The target is methionyl-tRNA formyltransferase from Nitrincola nitratireducens, and the sequence used here may be a single domain of it.

Target sequence: MHLARHVRGLNPWPVAWCQLNDQILRVWDAQAIDTNTPHAEPGTLVAITKEQLIIAVGEGALALNTIQLPGHKAQPVSALLNGKHPFLLQQRFY

The starting design, a minibinder of 64 residues: DRRRLRKDFLEEFRRVSPEAFKNLRIEEIDEDEGRFGVKLGSPEAMDALAEALRARERFLEENQ

Here is the predicted structure of the unmutated complex.
């Protein structure tokens, strides 16, 4: 709980947007993690956990926590994964 | 107060990681609210976002 409170201390954080399958997605909450993703190109969806999408970057990975699909409200990834969602391993985010 | 903290972080990030700051392509969305947006769309921008998030965590943990 303490770390989550500290991260929220810089809200509003920059909203990031990226493209997946011709759709523009907004990323409202993310964190960098130390998971190495050797040989994966940056932007590749290398893992889907219960609560996060793990995206390769040059050093470590990006864990996406809260995403907004077009026409929808921002939702935790865990909620998105319970319904129909567009995420498939090895897709490229831009 | 929170606006000042964000400004201090962004100034520190620009100072210590100028290439990542440039690649992040920060766009001011609302000057009065101090909101920023970033458009990814490149591997360099993805790397820069990861670097900024690590720097933010260090900034929040430091007593400096």
């Amino acid at each position: 709980m303490h770390l989550a409170r500290h991260v929220r201390g810089l809200n509003p954080w920059p909203v990031a947007w990226c493209q997946l399958n011709d759709q523009i997605l907004r990323v409202w909450d993310a964190q960098a993690i130390d998971t190495n993703t050797p040989h994966a190109e940056p932007g590749t969806l290398v893992a889907i956990t219960k609560e996060q999408l793990i995206i390769a970057v040059g050093e470590g990975a990006l864990a996406l926590n809260t995403i907004q699909l077009p026409g929808h409200k921002a939702q935790p990834v865990s909620a998105l994964l319970n319904g129909k969602h567009p995420f498939l391993l090895q897709q490229r985010f831009y | 107060d929170r606006r000042r903290l964000r400004k201090d972080f962004l100034e520190e990030f620009r100072r210590v990681s100028p290439e990542a700051f440039k690649n992040l392509r920060i766009e001011e969305i609302d000057e009065d609210e101090g909101r920023f947006g970033v458009k990814l769309g490149s591997p360099e921008a993805m790397d820069a976002l990861a670097e900024a998030l690590r720097a933010r965590e260090r900034f929040l943990e430091e007593n400096q």

The site on the target includes a loop bearing Trp13 and Pro14, the strand from Val15 to Cys18, and a largely nonpolar group that takes in Pro42, Ile55, Val57, Leu62, Phe93 and Tyr94. Every structure here is computed, and every verdict on binding comes from a prediction rather than a measurement. Each step makes one or more swaps in the reference, meaning the best binder design up to that point.

Step 1. What happens when L49M, L53K and E57L are made together in the binder's third helix?

Result: The variant is expected to be a much weaker binder than the starting design, which remains the reference. Leu49 originally rests on the target's Leu62, and Leu53 on its Trp13, Ala30 and Gln31, while Glu57 has no steady partner. The variant cannot be placed reliably. A charge at the packed position 53 is a plausible cause, though the swaps are not separated.

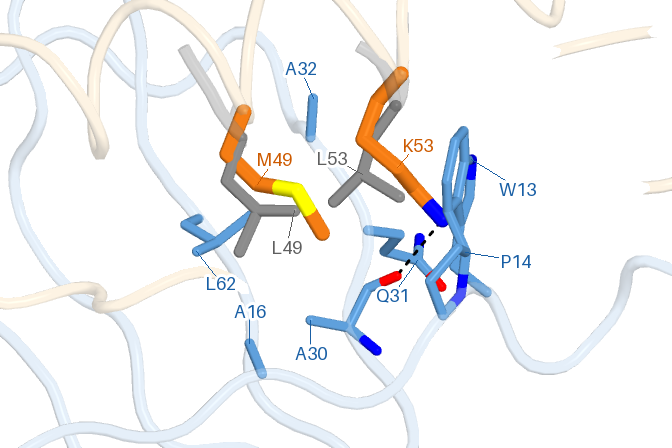
L53K and L49M near the target's Trp13, Ala30 and Leu62, with old side chains gray, new ones orange and target residues blue. In every panel, a dashed line is a polar contact in that particular model; a bond that most other predictions lack is treated as absent in the text.

Step 2. How does R6Y, in the first helix, affect the design?

Result: Predicted binding is about the same, and the reference stands. Arg6 only grazes the target's Pro12, whereas tyrosine lies against its Trp13 and Pro14. Rings often pack well together, but the added contact brings no clear benefit here.

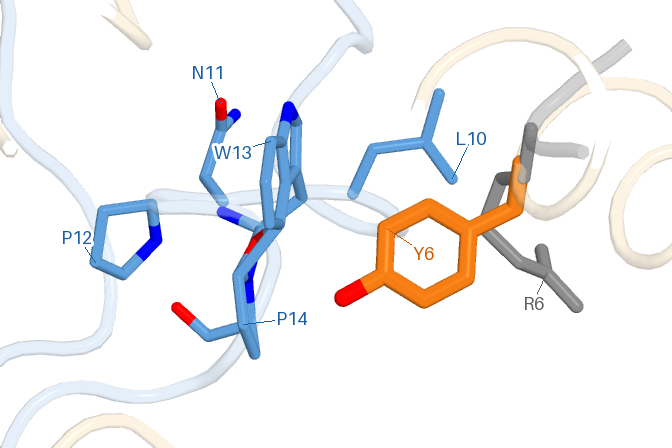
R6Y beside the target's Pro12, Trp13 and Pro14.

Step 3. What comes of reversing a charge in the third helix with R56D?

Result: A weaker binder is expected, so Arg56 stays. The arginine lies against the target's Trp13, and with aspartate no dependable binding arrangement emerges. A long, positive side chain probably suits the electron-rich tryptophan ring better than a short acid does.

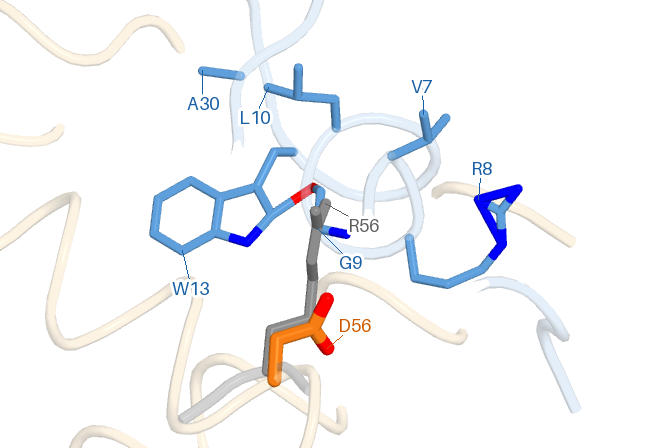
R56D with the target's Arg8, Leu10 and Trp13.

Step 4. What does the charge reversal E27R do in the first strand?

Result: The design is expected to bind about as well as the reference, and the swap is not kept. Glu27 brushes the target's Trp17 and arginine finds no lasting contact, which suggests a position too peripheral for its charge to matter much.

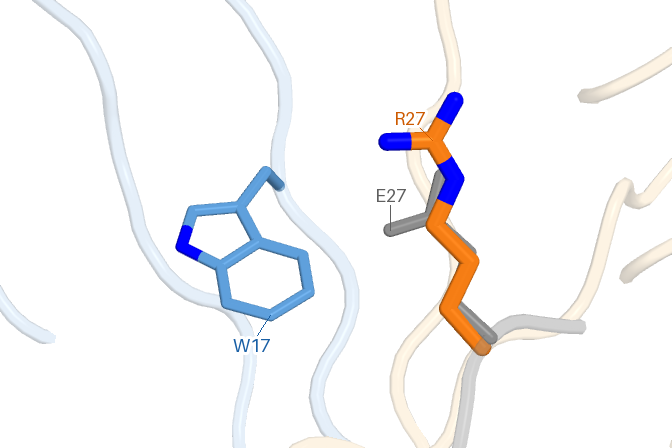
E27R and the target's Trp17.

Step 5. How does the design fare with P43K, L53R and R54P in the third helix?

Result: It is expected to be a far weaker binder and is dropped. In the reference, Pro43 meets the target's Pro42, and Leu53 its Trp13, Ala30 and Gln31. Arg54 touches the target's Ala32 and hydrogen-bonds to its Glu59 backbone. The variant has no reliable placement. Proline within a helix can break it, and position 53 again receives a charge, so either may contribute.

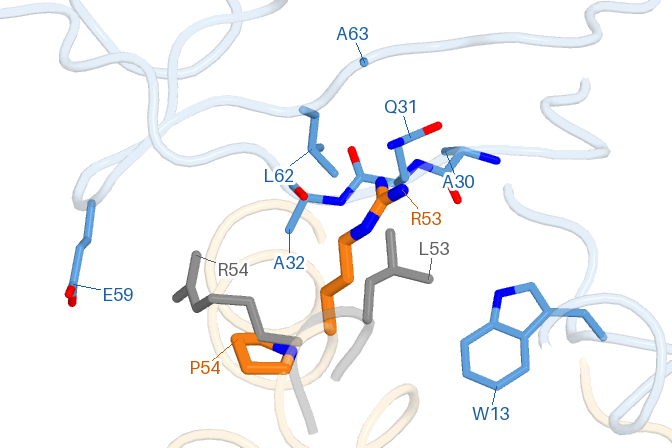
L53R and R54P laid onto the earlier design's pose, near the target's Trp13, Ala32 and Glu59.

Step 6. What is the effect of M46F, near the start of the third helix?

Result: This design is expected to be a stronger binder and becomes the reference. Met46 contacts the target's Phe93 and Tyr94. Phenylalanine keeps both and also reaches the target's Gly43 and Ile55, while the binder's Asp47 settles against the target's Pro42. The broad, rigid ring seems to fill this nonpolar pocket more fully than flexible methionine.

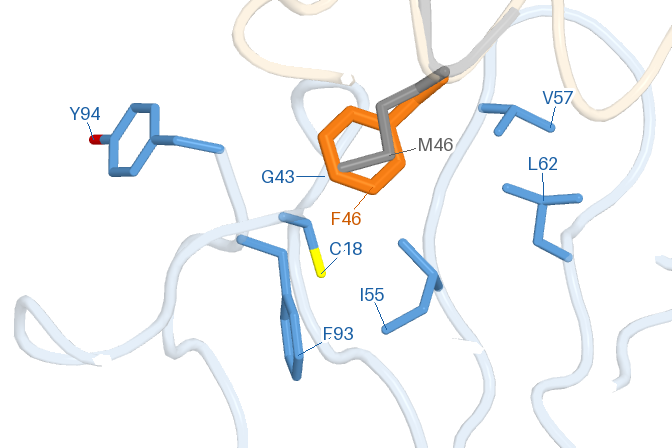
M46F among the target's Gly43, Ile55, Phe93 and Tyr94.

Step 7. With Phe46 in place, what does R56K do?

Result: No real change in binding is expected, and arginine is retained. Arg56 now touches the target's Leu10 and Trp13. Lysine keeps only Trp13, and the binder's Arg54 loses the target's Ala32. Set beside the aspartate result, this suggests that either long, positive side chain will serve.

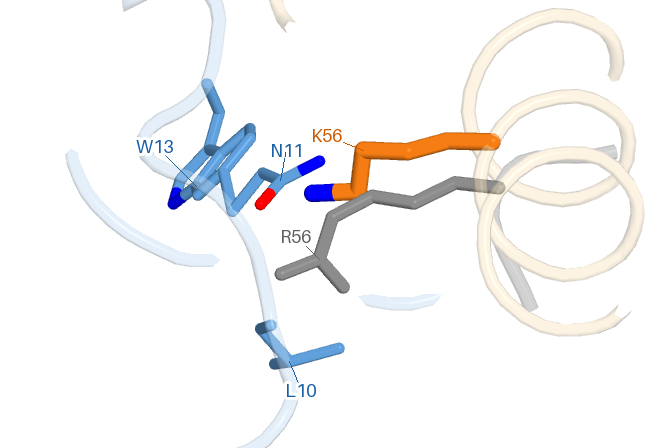
R56K next to the target's Leu10, Asn11 and Trp13.

Step 8. What follows from I26V in a loop, with G37R and V38F in the second strand?

Result: A stronger binder is expected, and all three swaps enter the reference. Position 26 has no steady target contact either way. Gly37 hardly reaches the target's Val15 and Trp17, but arginine packs against both. Phe38 preserves valine's backbone hydrogen bonds to those residues and its contact with the target's Ala16, and also touches Pro14. The binder's Arg6 gains contact with the target's Trp13. Larger side chains probably reinforce the paired strands, though this step alone cannot divide the credit.

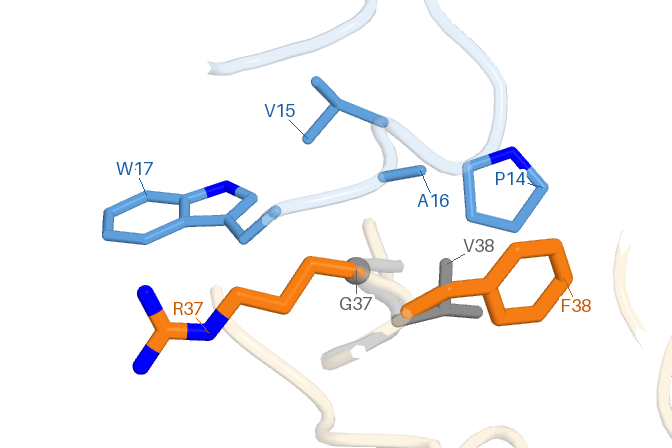
V38F and G37R along the target's Pro14, Val15, Ala16 and Trp17.

Step 9. How does G41S play out in the loop after the second strand?

Result: The variant is expected to be a much weaker binder, so Gly41 stays. Both residues just skim the target's Tyr94, and the binder's Phe38 and Leu53 even gain contact with the target's Trp13. The contacts do not explain the loss. The loop may need a backbone shape that glycine adopts more easily.

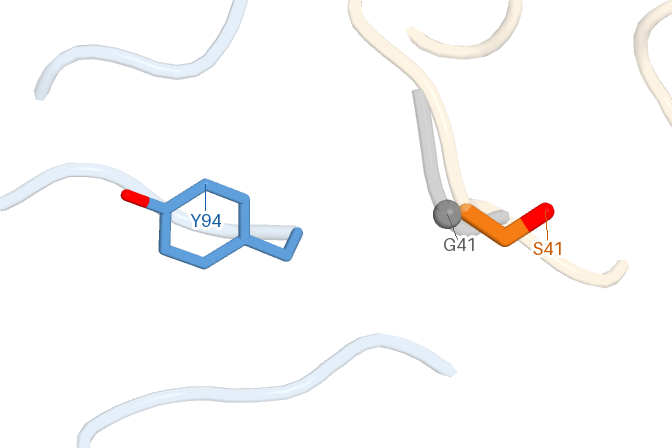
G41S beside the target's Tyr94.

Step 10. What about L5W and K7I in the first helix, plus R35W in the second strand?

Result: Together they are expected to give a weaker binder, and none is kept. Leu5 sits against the target's Trp13, whereas tryptophan meets its Pro12 instead. Positions 7 and 35 have no steady target partner before or after. Losing the leucine's fit may be responsible, but effects of the other swaps on the binder itself cannot be excluded.

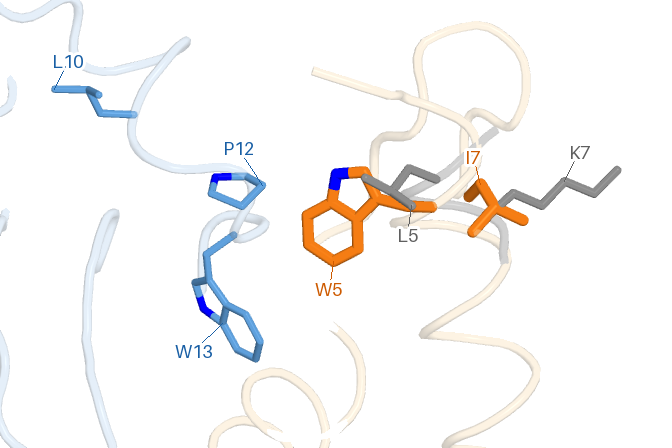
L5W and K7I with the target's Leu10, Pro12 and Trp13.

Step 11. What do E12R, F21Y and L49Y, one in each helix, do together?

Result: The design is expected to be a comparable binder, leaving the reference unchanged. Positions 12 and 21 make no steady contact. Tyr49 keeps leucine's contacts with the target's Ala16 and Leu62 and adds Val27 and Ala30, while the binder's Phe46 picks up the target's Pro42. However, the binder's Arg37 comes close to the target's Arg26, and repulsion might offset the extra packing.

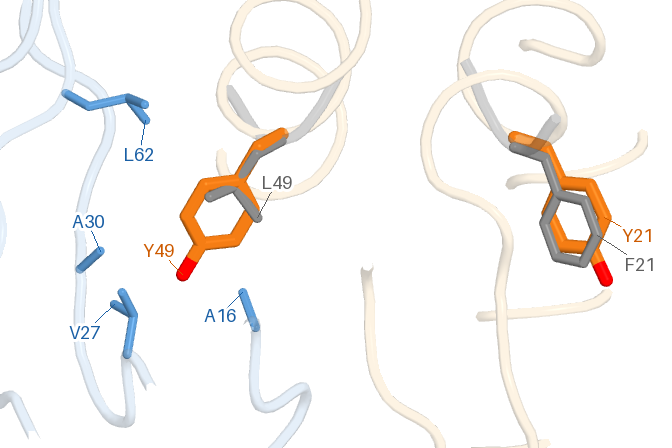
L49Y and F21Y with the target's Ala16, Val27, Ala30 and Leu62.

Step 12. How does the design respond to F9R in the first helix, S42A in a loop and R56Y in the third helix?

Result: A far weaker binder is expected, and the swaps are discarded. Phe9 packs against the target's Trp13, a contact arginine fails to hold. Position 42 still only grazes the target's Tyr94, and position 56 moves from the target's Leu10 to its Trp13. Some contacts form elsewhere, but the binder's Arg6 loses Trp13, and its Phe46 and Ala50 lose the target's Leu62. Removing the ring at position 9 is a likely contributor, though it is not tested alone.

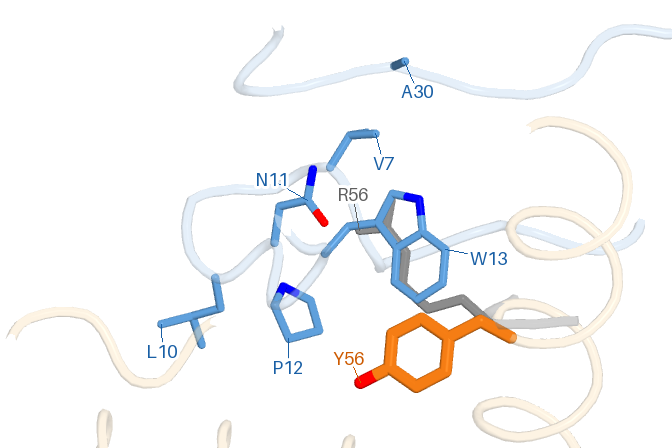
R56Y near the target's Leu10, Pro12 and Trp13.

Step 13. What if F38V alone restores the original valine in the second strand?

Result: This is expected to be a weaker binder, so Phe38 remains. Valine here touches the same target residues, Pro14 and Ala16, and makes the same backbone bonds, but the binder's Leu40 loses the target's Trp17. The comparison isolates a contribution from Phe38, whose bulk may help seat the strand and the loop after it.

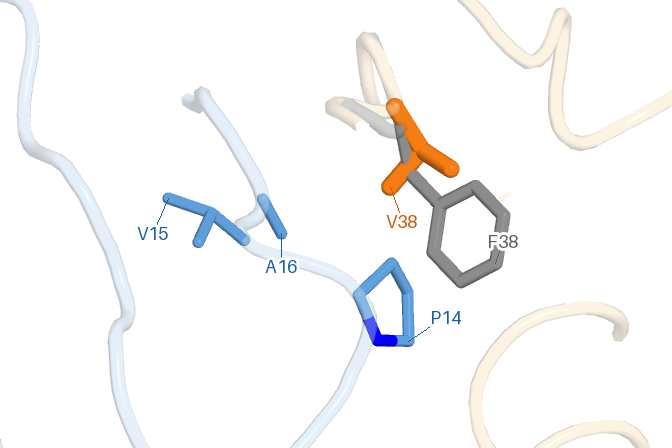
F38V against the target's Pro14, Val15 and Ala16.

Step 14. What happens with F36Y in the second strand and L49E and L60Q in the third helix?

Result: The variant is expected to be a much weaker binder and is set aside. In the reference, Phe36 covers the target's Pro14, Leu49 its Ala16 and Leu62, and Leu60 its Leu10. No trustworthy pose is found after the swaps. All three add polarity against nonpolar partners, and burying a glutamate may be especially costly.

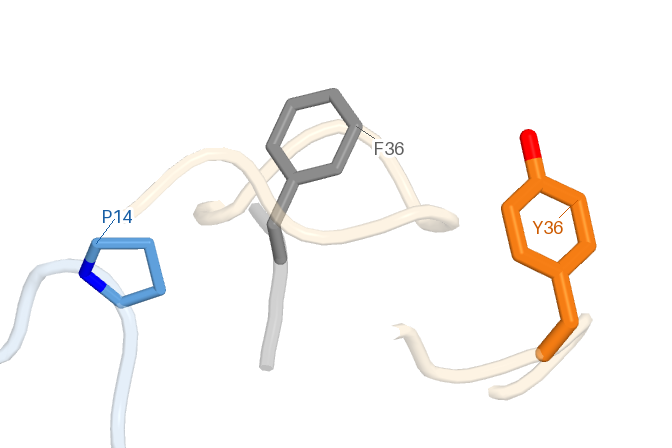
F36Y laid onto the earlier design's pose, beside the target's Pro14.

Step 15. Where does combining R6W and F38V with the loop swap L40A lead?

Result: A far weaker binder is expected, and the reference holds. Trp6 adds the target's Pro14 to arginine's contact with Trp13. Val38, however, retains only its backbone bond to the target's Trp17. Leu40 packs against the target's Ala16, Trp17 and Cys18 and bonds to the Trp17 backbone, whereas alanine touches only Tyr94. The strand pairing appears to loosen. The loss exceeds that of F38V alone, and the contacts point toward L40A without proving it.

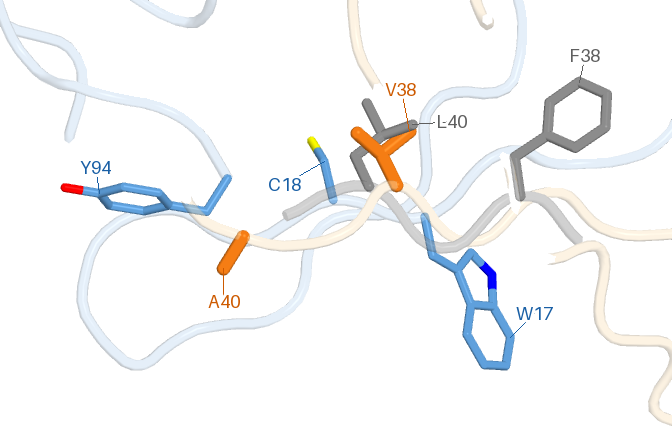
F38V and L40A, with the old binder laid onto the new pose, near the target's Trp17, Cys18 and Tyr94.

Step 16. What is the outcome of L5I and F9H in the first helix, with L49F in the third?

Result: The design is expected to be a much weaker binder and is not carried forward. Leu5 and Phe9 both lean on the target's Trp13, but isoleucine just brushes its His6 and histidine moves to its Pro12. Phe49 keeps the target's Ala16 and Leu62 and adds Ala30. The binder shifts, its Arg6 leaving Trp13 and its Leu40 no longer packing against the target's Trp17 and Cys18. Since a ring at position 49 is tolerated in step 11, the first-helix swaps are the likelier cause.

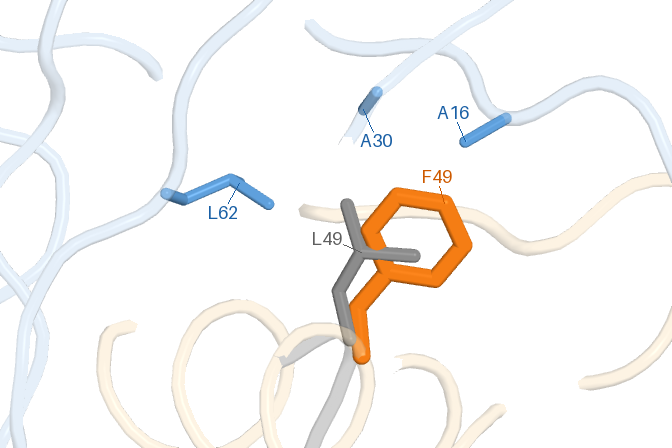
L49F among the target's Ala16, Ala30 and Leu62.

Step 17. How does R37F, in the second strand, compare with the reference?

Result: It is expected to be a weaker binder, so Arg37 stays. Arginine spans the target's Val15 and Trp17, while phenylalanine reaches only Trp17. The binder's Phe46 gains the target's Pro42, apparently without making up the difference. Arginine's reach, and perhaps its charge beside the tryptophan ring, may suit this surface better.

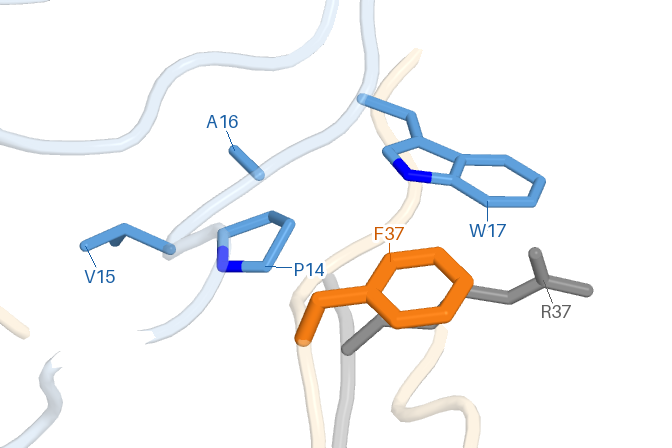
R37F beside the target's Val15 and Trp17.

Step 18. What does F46S do in the third helix?

Result: A much weaker binder is expected, and Phe46 is kept. Its ring contacts the target's Gly43, Ile55, Leu62, Phe93 and Tyr94, and with serine the binder cannot be placed with confidence. A small polar group presumably leaves the pocket empty, consistent with phenylalanine also outperforming methionine.

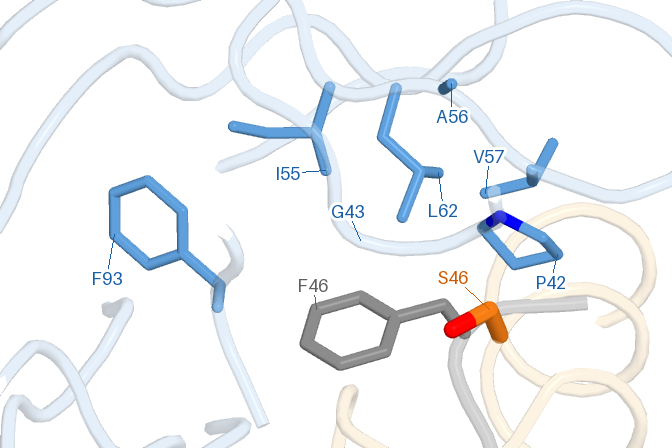
F46S among the target's Gly43, Ile55, Leu62 and Phe93.

The best design overall is the one from step 8, carrying I26V, G37R, V38F and M46F. It is expected to be a far stronger binder than the starting design, and its interface is predicted with confidence.

Final sequence: DRRRLRKDFLEEFRRVSPEAFKNLRVEEIDEDEGRFRFKLGSPEAFDALAEALRARERFLEENQ

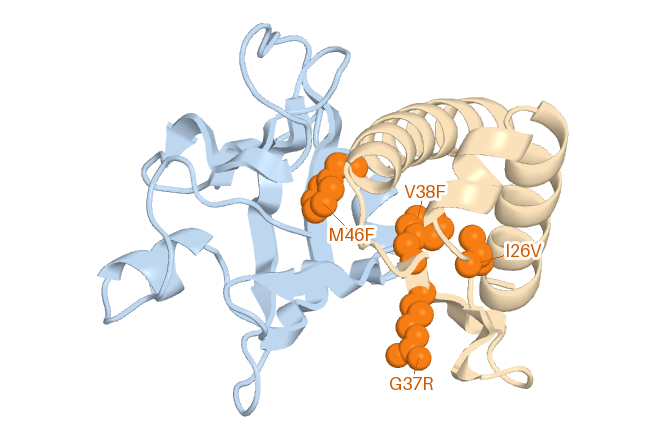
The whole final complex, with the target pale blue, the binder pale orange and side chains that differ from the start as orange spheres.

What does this target want from a binder? The predictions favor a large nonpolar ring at binder position 46, filling the pocket around the target's Ile55, Leu62 and Phe93. They also favor a strand that pairs backbone to backbone with the target's Val15 and Trp17. Along that stretch of the binder, phenylalanine is preferred to valine at 38, arginine to phenylalanine at 37, and glycine to serine at 41. Position 56 accepts either arginine or lysine.

Combined swaps give less certain support to keeping the binder's Leu5 and Phe9 against the target's Trp13, leucine at binder position 40, and uncharged, largely nonpolar side chains at 49 and 53. The predictions argue against a small polar residue at 46 or aspartate at 56 and, more tentatively, against charges on the nonpolar contact face or proline in the middle of the third helix. Extra contacts alone do not reliably improve predicted binding, so the designs favored are those that add packing while preserving the filled pocket, the paired strand and the hold on the target's Trp13.